# Mutating a nanobody against Tn10 TetD

The target is the TetD protein of transposon Tn10, and the binder is a nanobody (VHH). The starting design has no settled position on the target, so none of its contacts can be trusted. All structures and outcomes here come from a prediction of the interface, not from measurement.

Target sequence: MDSLKRMNDALNYIEENLDGEIDFKEVARLAFCSEYHFQRMFSFLAGASLSEYIRRRRLTVAAFELNNSNIRIIDLAIKYGYKSPDSFTRAFQSLHGITPSEARYNGKSLKAYPPMTFQLSIKAIW

Starting nanobody: EVQLVESGGGLVQAGGSLRLSCVASGIRISRHTIAWYRQPPGNERDWVATIDRDSTYYADSVKGRFTVSRDNAKNTLYLQMNSLEPEDTATYYCWDLRRMIWGQGTLVTVSS

This is the structural model for those sequences.
């Protein structure tokens, strides 16, 4: 399935670049379609916008880093593209229900949004 | 098919040393944040150490005794464990934070 593989290759590129700039021209190149068509196809298949998917993925990985390192909150915010610790904290709290500082002390309430992969399963009925 | 496979566990006397390996496939280990966890018998998994690019982080209980490193050519993460204590007895796992994938674990037993 060439087109499904291309979509998953584009998602893998996004995944590998969560902690940096995501070049959406590269996403489109990997998917062999326009940025617009990729975003529409993603929204149709996933039931959520590409930007929301990326946001949730970044906040999930950030939560795991809090539990698995002594990284400062300001450095974590910068790593995932937030302009300030305050904007990161609001986004983090909106998704996870607790602040980054609280998550470092008590990680039980963290929400995990895993990487997405698309598969086609066809069952013939005769 | 991202996979992590731990090895190098075994029986060692207190004060001894052991080096664990975590071989990765399906990812480039140099681009990922990977952590070592351990599960003592009858307990929950506890964080041990993390490597993220050029940064390393350690739990207080192992700091100064354990060192995490990697070999990018072999796509392998290492945990060097020195001055082992009976409290270090556990099954050790590597975990890729980004892919949310665990290895199957390798058992370390430290005898008195």
């Amino acid at each position: 399935m060439d087109s499904l593989k291309r979509m998953n290759d584009a998602l893998n590129y996004i995944e590998e670049n969560l902690d940096g700039e995501i070049d959406f021209k590269e996403v489109a190149r990997l998917a062999f379609c326009s940025e617009y068509h990729f975003q529409r196809m993603f929204s149709f298949l996933a039931g959520a916008s590409l930007s929301e998917y990326i946001r949730r993925r970044r906040l999930t990985v950030a939560a795991f880093e809090l539990n698995n390192s002594n990284i400062r909150i300001i450095d974590l915010a910068i790593k995932y593209g937030y302009k300030s610790p305050d904007s990161f904290t609001r986004a983090f709290q909106s998704l996870h229900g607790i602040t980054p500082s609280e998550a470092r002390y008590n990680g039980k309430s963290l929400k995990a949004y895993p990487p997405m992969t698309f598969q086609l399963s066809i069952k013939a009925i005769w | 098919e991202v996979q992590l496979v731990e090895s190098g566990g075994g029986l060692v006397q207190a004060g001894g040393s052991l080096r664990l390996s975590c071989v990765a496939s399906g990812i480039r280990i140099s681009r990922h944040t990977i952590a070592w966890y351990r599960q003592p018998p009858g307990n929950e998994r506890d964080w041990v150490a993390t490597i993220d690019r050029d940064s390393t982080y350690y739990a207080d209980s192992v700091k100064g005794r354990f060192t995490v490193s990697r070999d990018n050519a072999k796509n392998t993460l290492y945990l060097q464990m020195n001055s082992l204590e009976p409290e270090d007895t556990a099954t050790y796992y590597c975990w890729d934070l980004r892919r949310m994938i665990w290895g199957q674990g390798t058992l370390v037993t430290v005898s008195s």

Numbering is sequential along each chain, with no antibody scheme. Mutations are always in the nanobody, and each variant is compared with the working design, the best so far.

## 1. H32Y/R53H

H32 in CDR1 and R53 in CDR2 have no defined partners yet. The variant comes out behind in the prediction. It too lacks a reliable placement, so contacts cannot explain the loss.

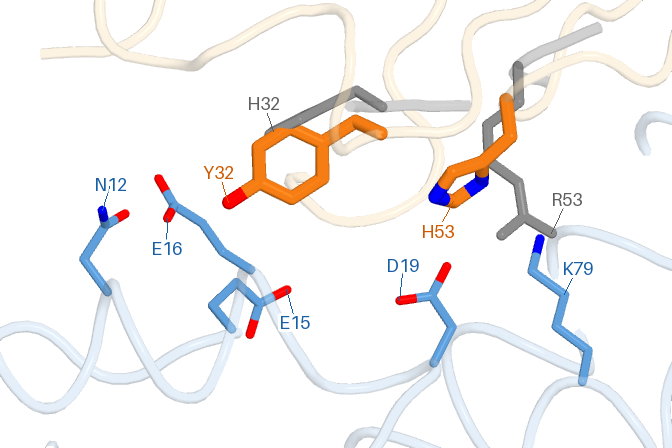
H32Y/R53H near target E15, E16, D19 and K79, with old side chains gray, new ones orange and target residues blue. Only one of the repeated predictions is pictured each time, with dashes for its possible hydrogen bonds; only those that persist from model to model count as bonds in the text.

## 2. D52N/R53K/Y57W

These CDR2 residues also start without known contacts. Predicted affinity is higher, and this becomes the working design. The nanobody now docks, with W57 against target S69, N70 and I71. N52 only grazes target K79, and K53 has no consistent partner. The broad indole is a plausible anchor, though the three mutations are not separated.

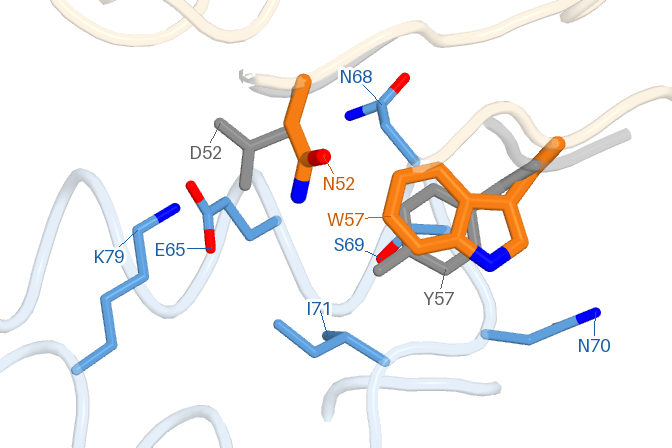
Y57W and D52N with target S69, N70, I71 and K79.

## 3. T33Y/R98F

T33 hydrogen-bonds to target E65. R98, in CDR3, forms a salt bridge with target D19, bonds to the E15 and E16 backbone, and touches E15 and L18.

The prediction is essentially level, so the working design stays. Y33 hydrogen-bonds to target D19 and K79, while F98 rests on E15, E16 and V61. Nanobody R28 and K53 gain salt bridges as R31 loses one, so gains and losses may cancel.

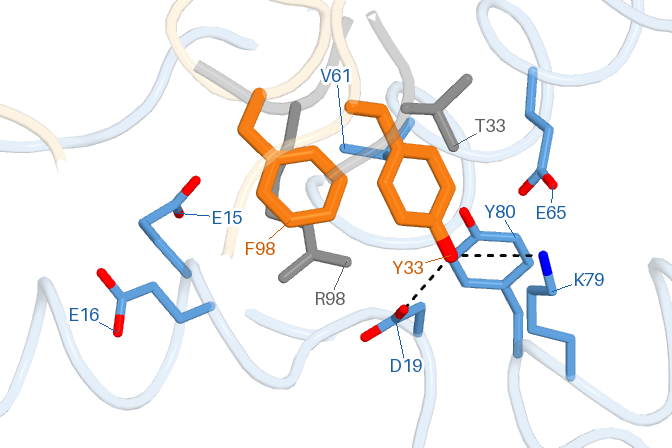
R98F/T33Y with target E15, E16, D19, V61 and K79.

## 4. T33Y/L97M

T33 again gives up its bond to target E65, and L97 lies against target F64, E65 and N68. Predicted affinity is much lower, and the docking becomes uncertain. Since Y33 was tolerated alongside F98, suspicion falls on M97 or this pairing.

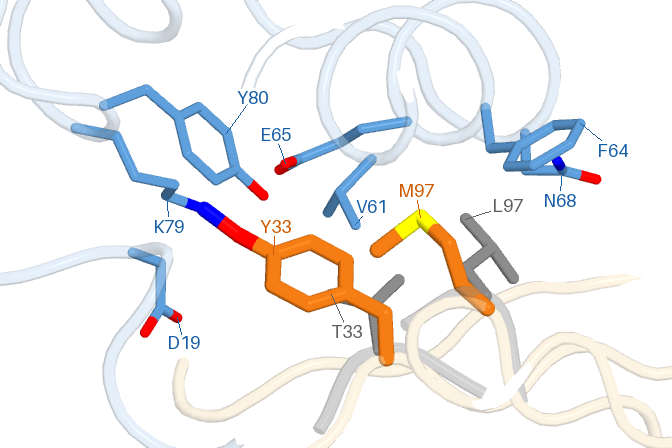
L97M/T33Y with target D19, F64, E65, N68 and K79.

## 5. L97M/R98F

This pair replaces the leucine on target F64 and the arginine bridging to D19. It comes out far behind in the prediction, with no dependable placement. Methionine is common to this loss and the previous one, suggesting it fits poorly in these surroundings.

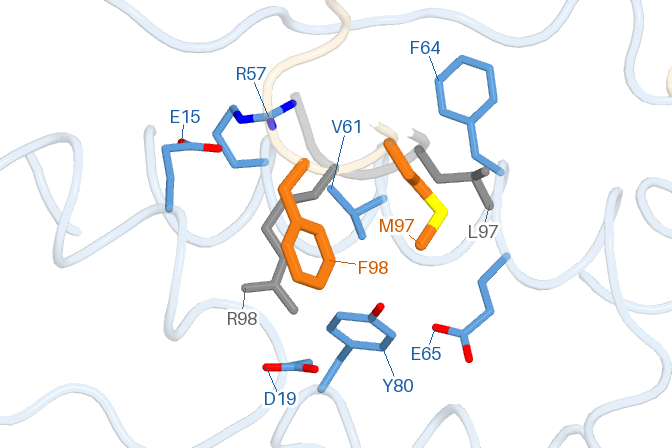
R98F/L97M with target E15, D19, V61 and F64.

## 6. A35Q/L97I

A35 just reaches target N68, beside L97's patch on F64, E65 and N68. The variant comes out ahead in the prediction and is carried forward.

Q35 hydrogen-bonds to the backbone of target N67, I97 retains F64 and E65, and W57 adds a bond to N70. These may outweigh the loss of nanobody Y37 and T50 from N68, and of R31's salt bridge to D19.

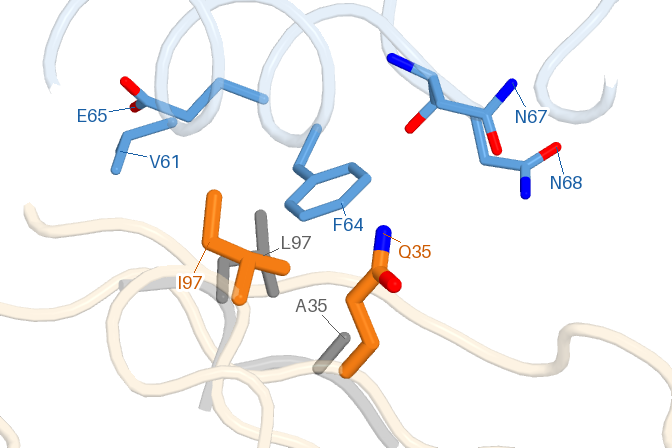
L97I/A35Q with target F64, E65, N67 and N68.

## 7. I97M/R98F

I97 covers target F64 and E65, while R98 holds D19 and the E15 and E16 backbone. Predicted affinity drops sharply, and no clear binding mode remains. Having Q35 does not rescue this pair, perhaps because nothing replaces the arginine's polar contacts.

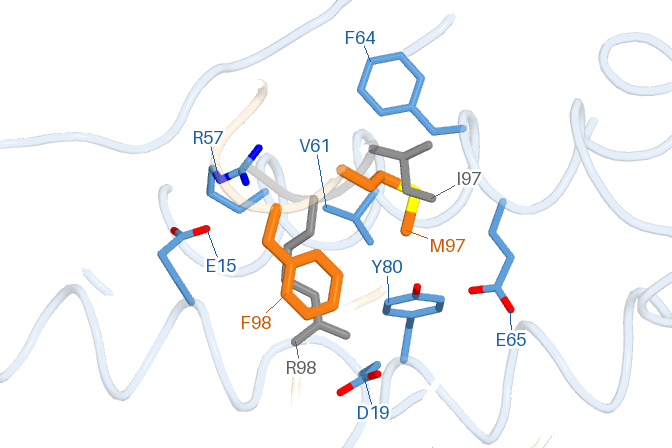
R98F/I97M with target E15, D19, V61 and F64.

## 8. R28K/R99K

R28 skims target E16. R99 forms a salt bridge with E16, hydrogen-bonds to N12 and touches E15. The prediction puts this variant far behind and cannot place it reliably. Both charges survive, so arginine's reach or hydrogen-bonding geometry may matter at one or both sites.

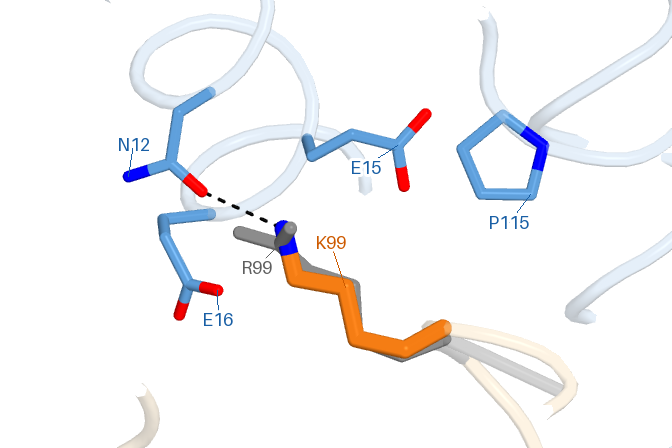
R99K with target N12, E15 and E16.

## 9. T33Y/N52T/R98F/R99Q

T33 bonds to target E65, N52 brushes E65 and I71, and the two arginines engage the acidic stretch from E15 to D19. Predicted affinity is higher, making this the working design.

Y33 bonds to target D19 and K79. F98 lies on V61 and keeps this position's backbone bond to R57. T52 and Q99 hardly touch the target. Nanobody R28, R31 and K53 now engage E16, although the bonds from H32, Q35 and W57 disappear. Y33/F98 alone was neutral in variant 3, so the gain probably involves T52, Q99 or the inherited Q35/I97.

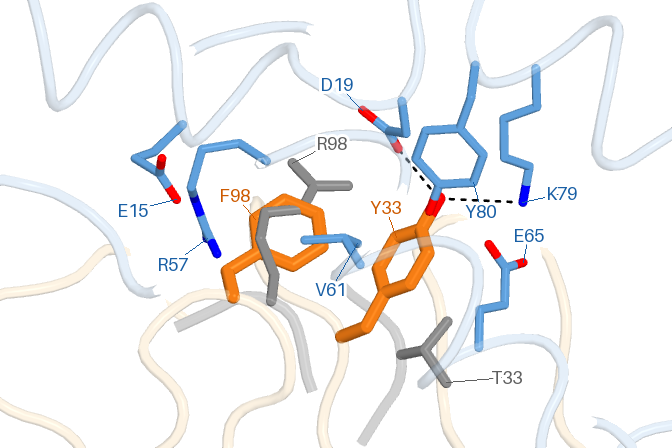
R98F and T33Y with target D19, R57, V61 and K79.

## 10. R31Y/Q99E

R31 leans on target E16, and Q99 is only just in reach of P115. The variant falls far behind in the prediction, its position unresolved. Removing a positive charge and adding a negative one probably suits this acidic region badly.

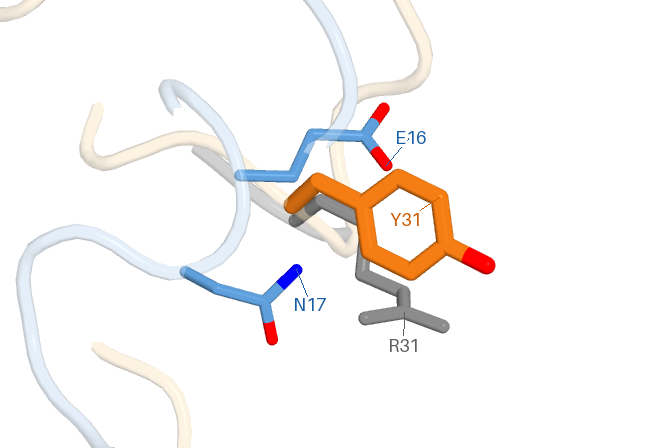
R31Y overlaid on the earlier pose, with target E16 and N17.

## 11. Y33S/W57Y

Y33 spans target D19, E65 and K79, and W57 covers S69 through I71. Predicted affinity is much lower. The nanobody still docks, and F98 picks up target D19, but S33 scarcely reaches D19 and Y57 keeps only S69. Both replacements seem too small, though their shares of the loss are unknown.

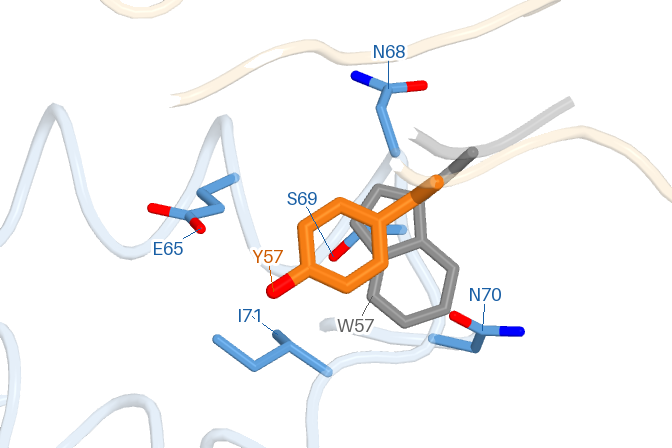
W57Y with target S69, N70 and I71.

## 12. Q35A/I97M

Q35 now only brushes target F64 and N67, while I97 sits on V61 and F64. This variant comes out ahead in the prediction and takes over as the working design.

M97 stretches across target V61, F64, E65 and N68, and with alanine restored, nanobody Y37 and T50 hydrogen-bond to N68 again. Methionine accompanied large losses in variants 4, 5 and 7, so its value appears to depend on context. None of those had Y33 and F98 together, or T52 and Q99.

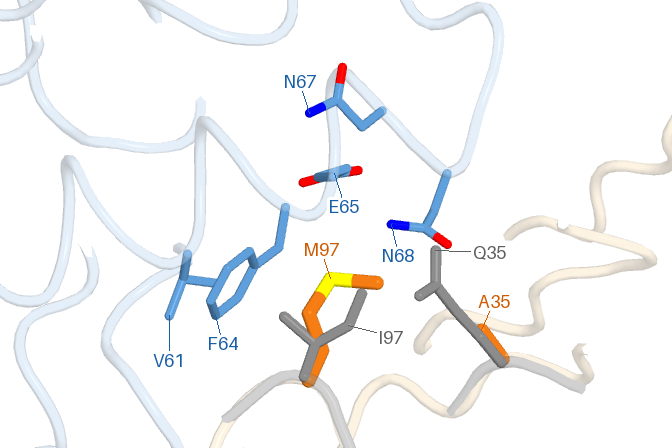
I97M/Q35A with target V61, F64, E65 and N68.

## 13. R28L/T52D/W95Y/M100L

R28 forms a salt bridge with target E16, and T52 grazes E65. W95 rests on target F64, and M100 on F64, A112 and P114. Predicted affinity falls steeply, leaving no trustworthy docking. The lost salt bridge, an aspartate near E65 or altered packing around F64 could each contribute.

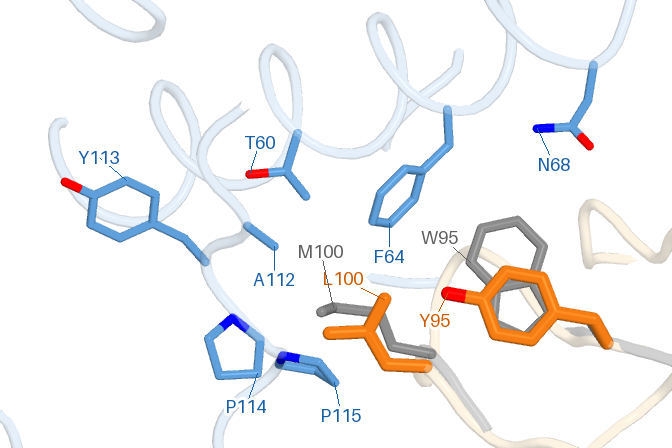
M100L and W95Y overlaid on the earlier pose, with target F64, A112 and P114.

## 14. H32Q/Y33I/T50N/M100L

H32 lightly touches target E16, Y33 bonds to D19 and K79, T50 bonds to the N68 backbone, and M100 lies by F64. The prediction leaves this variant far behind, with its orientation in doubt. Isoleucine cannot make tyrosine's side-chain hydrogen bonds, but that is only one possible cause.

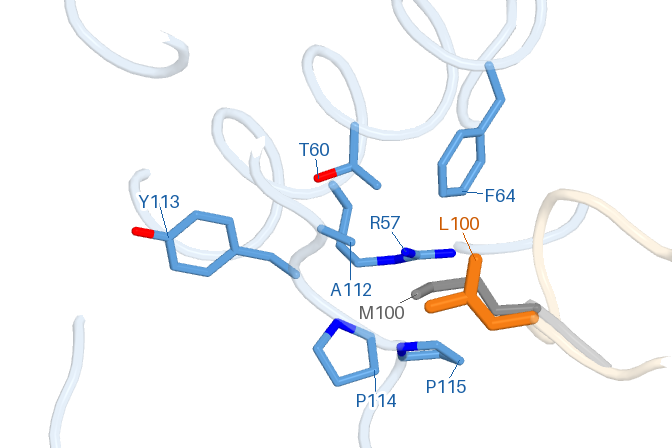
M100L overlaid on the earlier pose, with target F64, A112 and P114.

## 15. F98R/M100S

F98 contacts target E15 and V61, and M100 covers F64, A112 and P114. Predicted affinity is far lower, and the complex is poorly defined. Serine probably leaves the hydrophobic patch exposed. Arginine served at 98 earlier but may not suit its new neighbours.

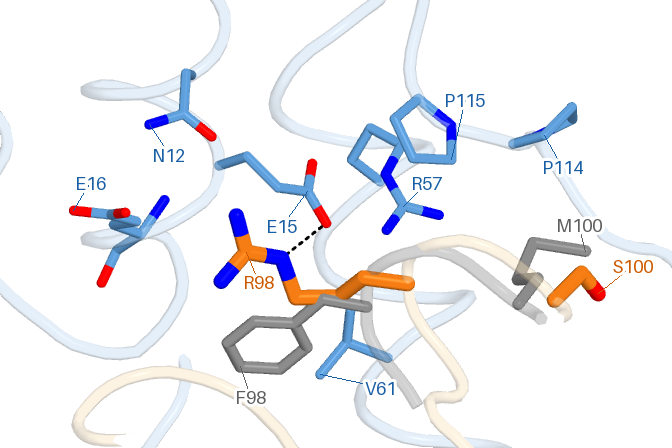
F98R/M100S with target E15, V61 and P114.

## 16. Y33M/F98D

Both rings are replaced, Y33 between target D19 and K79, and F98 on E15 and V61. The variant comes out far behind in the prediction, without a settled position. Methionine lacks the hydroxyl, and aspartate would plausibly be repelled by target E15.

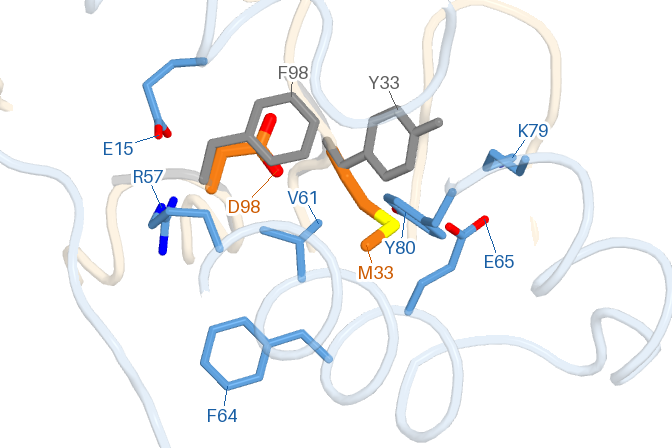
Y33M/F98D overlaid on the earlier pose, with target E15, V61, E65 and K79.

## 17. Y33R/W57F/M97I

Y33 links target D19 and K79, W57 covers the S69 loop, and M97 reaches from V61 to N68. Predicted affinity is much lower, and the placement is unreliable. Isoleucine was tolerated before, so the likelier causes are the smaller ring at 57 or an arginine beside target K79.

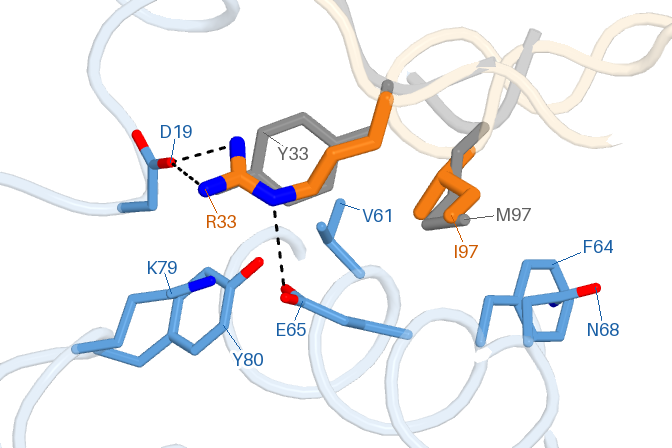
Y33R and M97I with target D19, V61, F64 and K79.

## What this target wants

Variant 12 is the best overall, with a confidently modelled interface and far higher predicted affinity than the start. Its net mutations are T33Y/D52T/R53K/Y57W/L97M/R98F/R99Q.

Final nanobody: EVQLVESGGGLVQAGGSLRLSCVASGIRISRHYIAWYRQPPGNERDWVATITKDSTWYADSVKGRFTVSRDNAKNTLYLQMNSLEPEDTATYYCWDMFQMIWGQGTLVTVSS

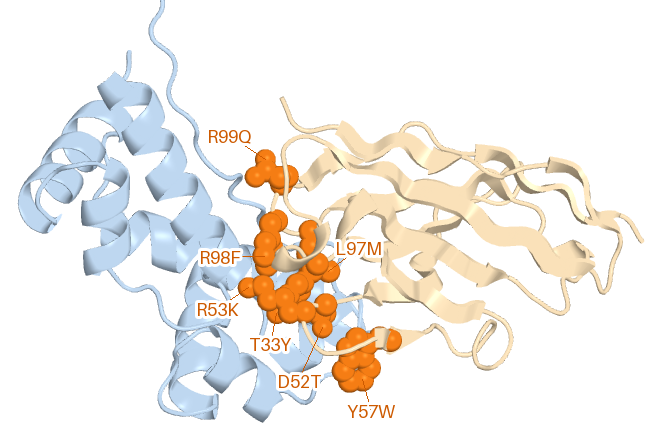
The whole final complex, with the target pale blue, the nanobody pale orange and mutated side chains as orange spheres.

The predictions favor large nonpolar side chains over the target's V61 and F64 helix face. Nanobody W95, M97, F98 and M100 cover it, with M100 extending to A112 and P114. Methionine at 97 is favored only in the company of Y33, T52, F98 and Q99.

At the acidic edge, they favor positive and hydrogen-bonding groups: R28 and R31 toward target E16 and N17, K53 toward D19, and a tyrosine at 33 linking D19 with K79. On the other side, they favor tryptophan at 57 against target S69 to I71, and framework Y37 and W47 with T50 around N68, where a small residue at 35 may leave them room.

The changes to avoid appear to be acids near the target's acidic edge, smaller rings at 57, and loss of Y33 or M100. Each was tried only alongside other mutations, so the predictions support the overall pattern more firmly than any single substitution.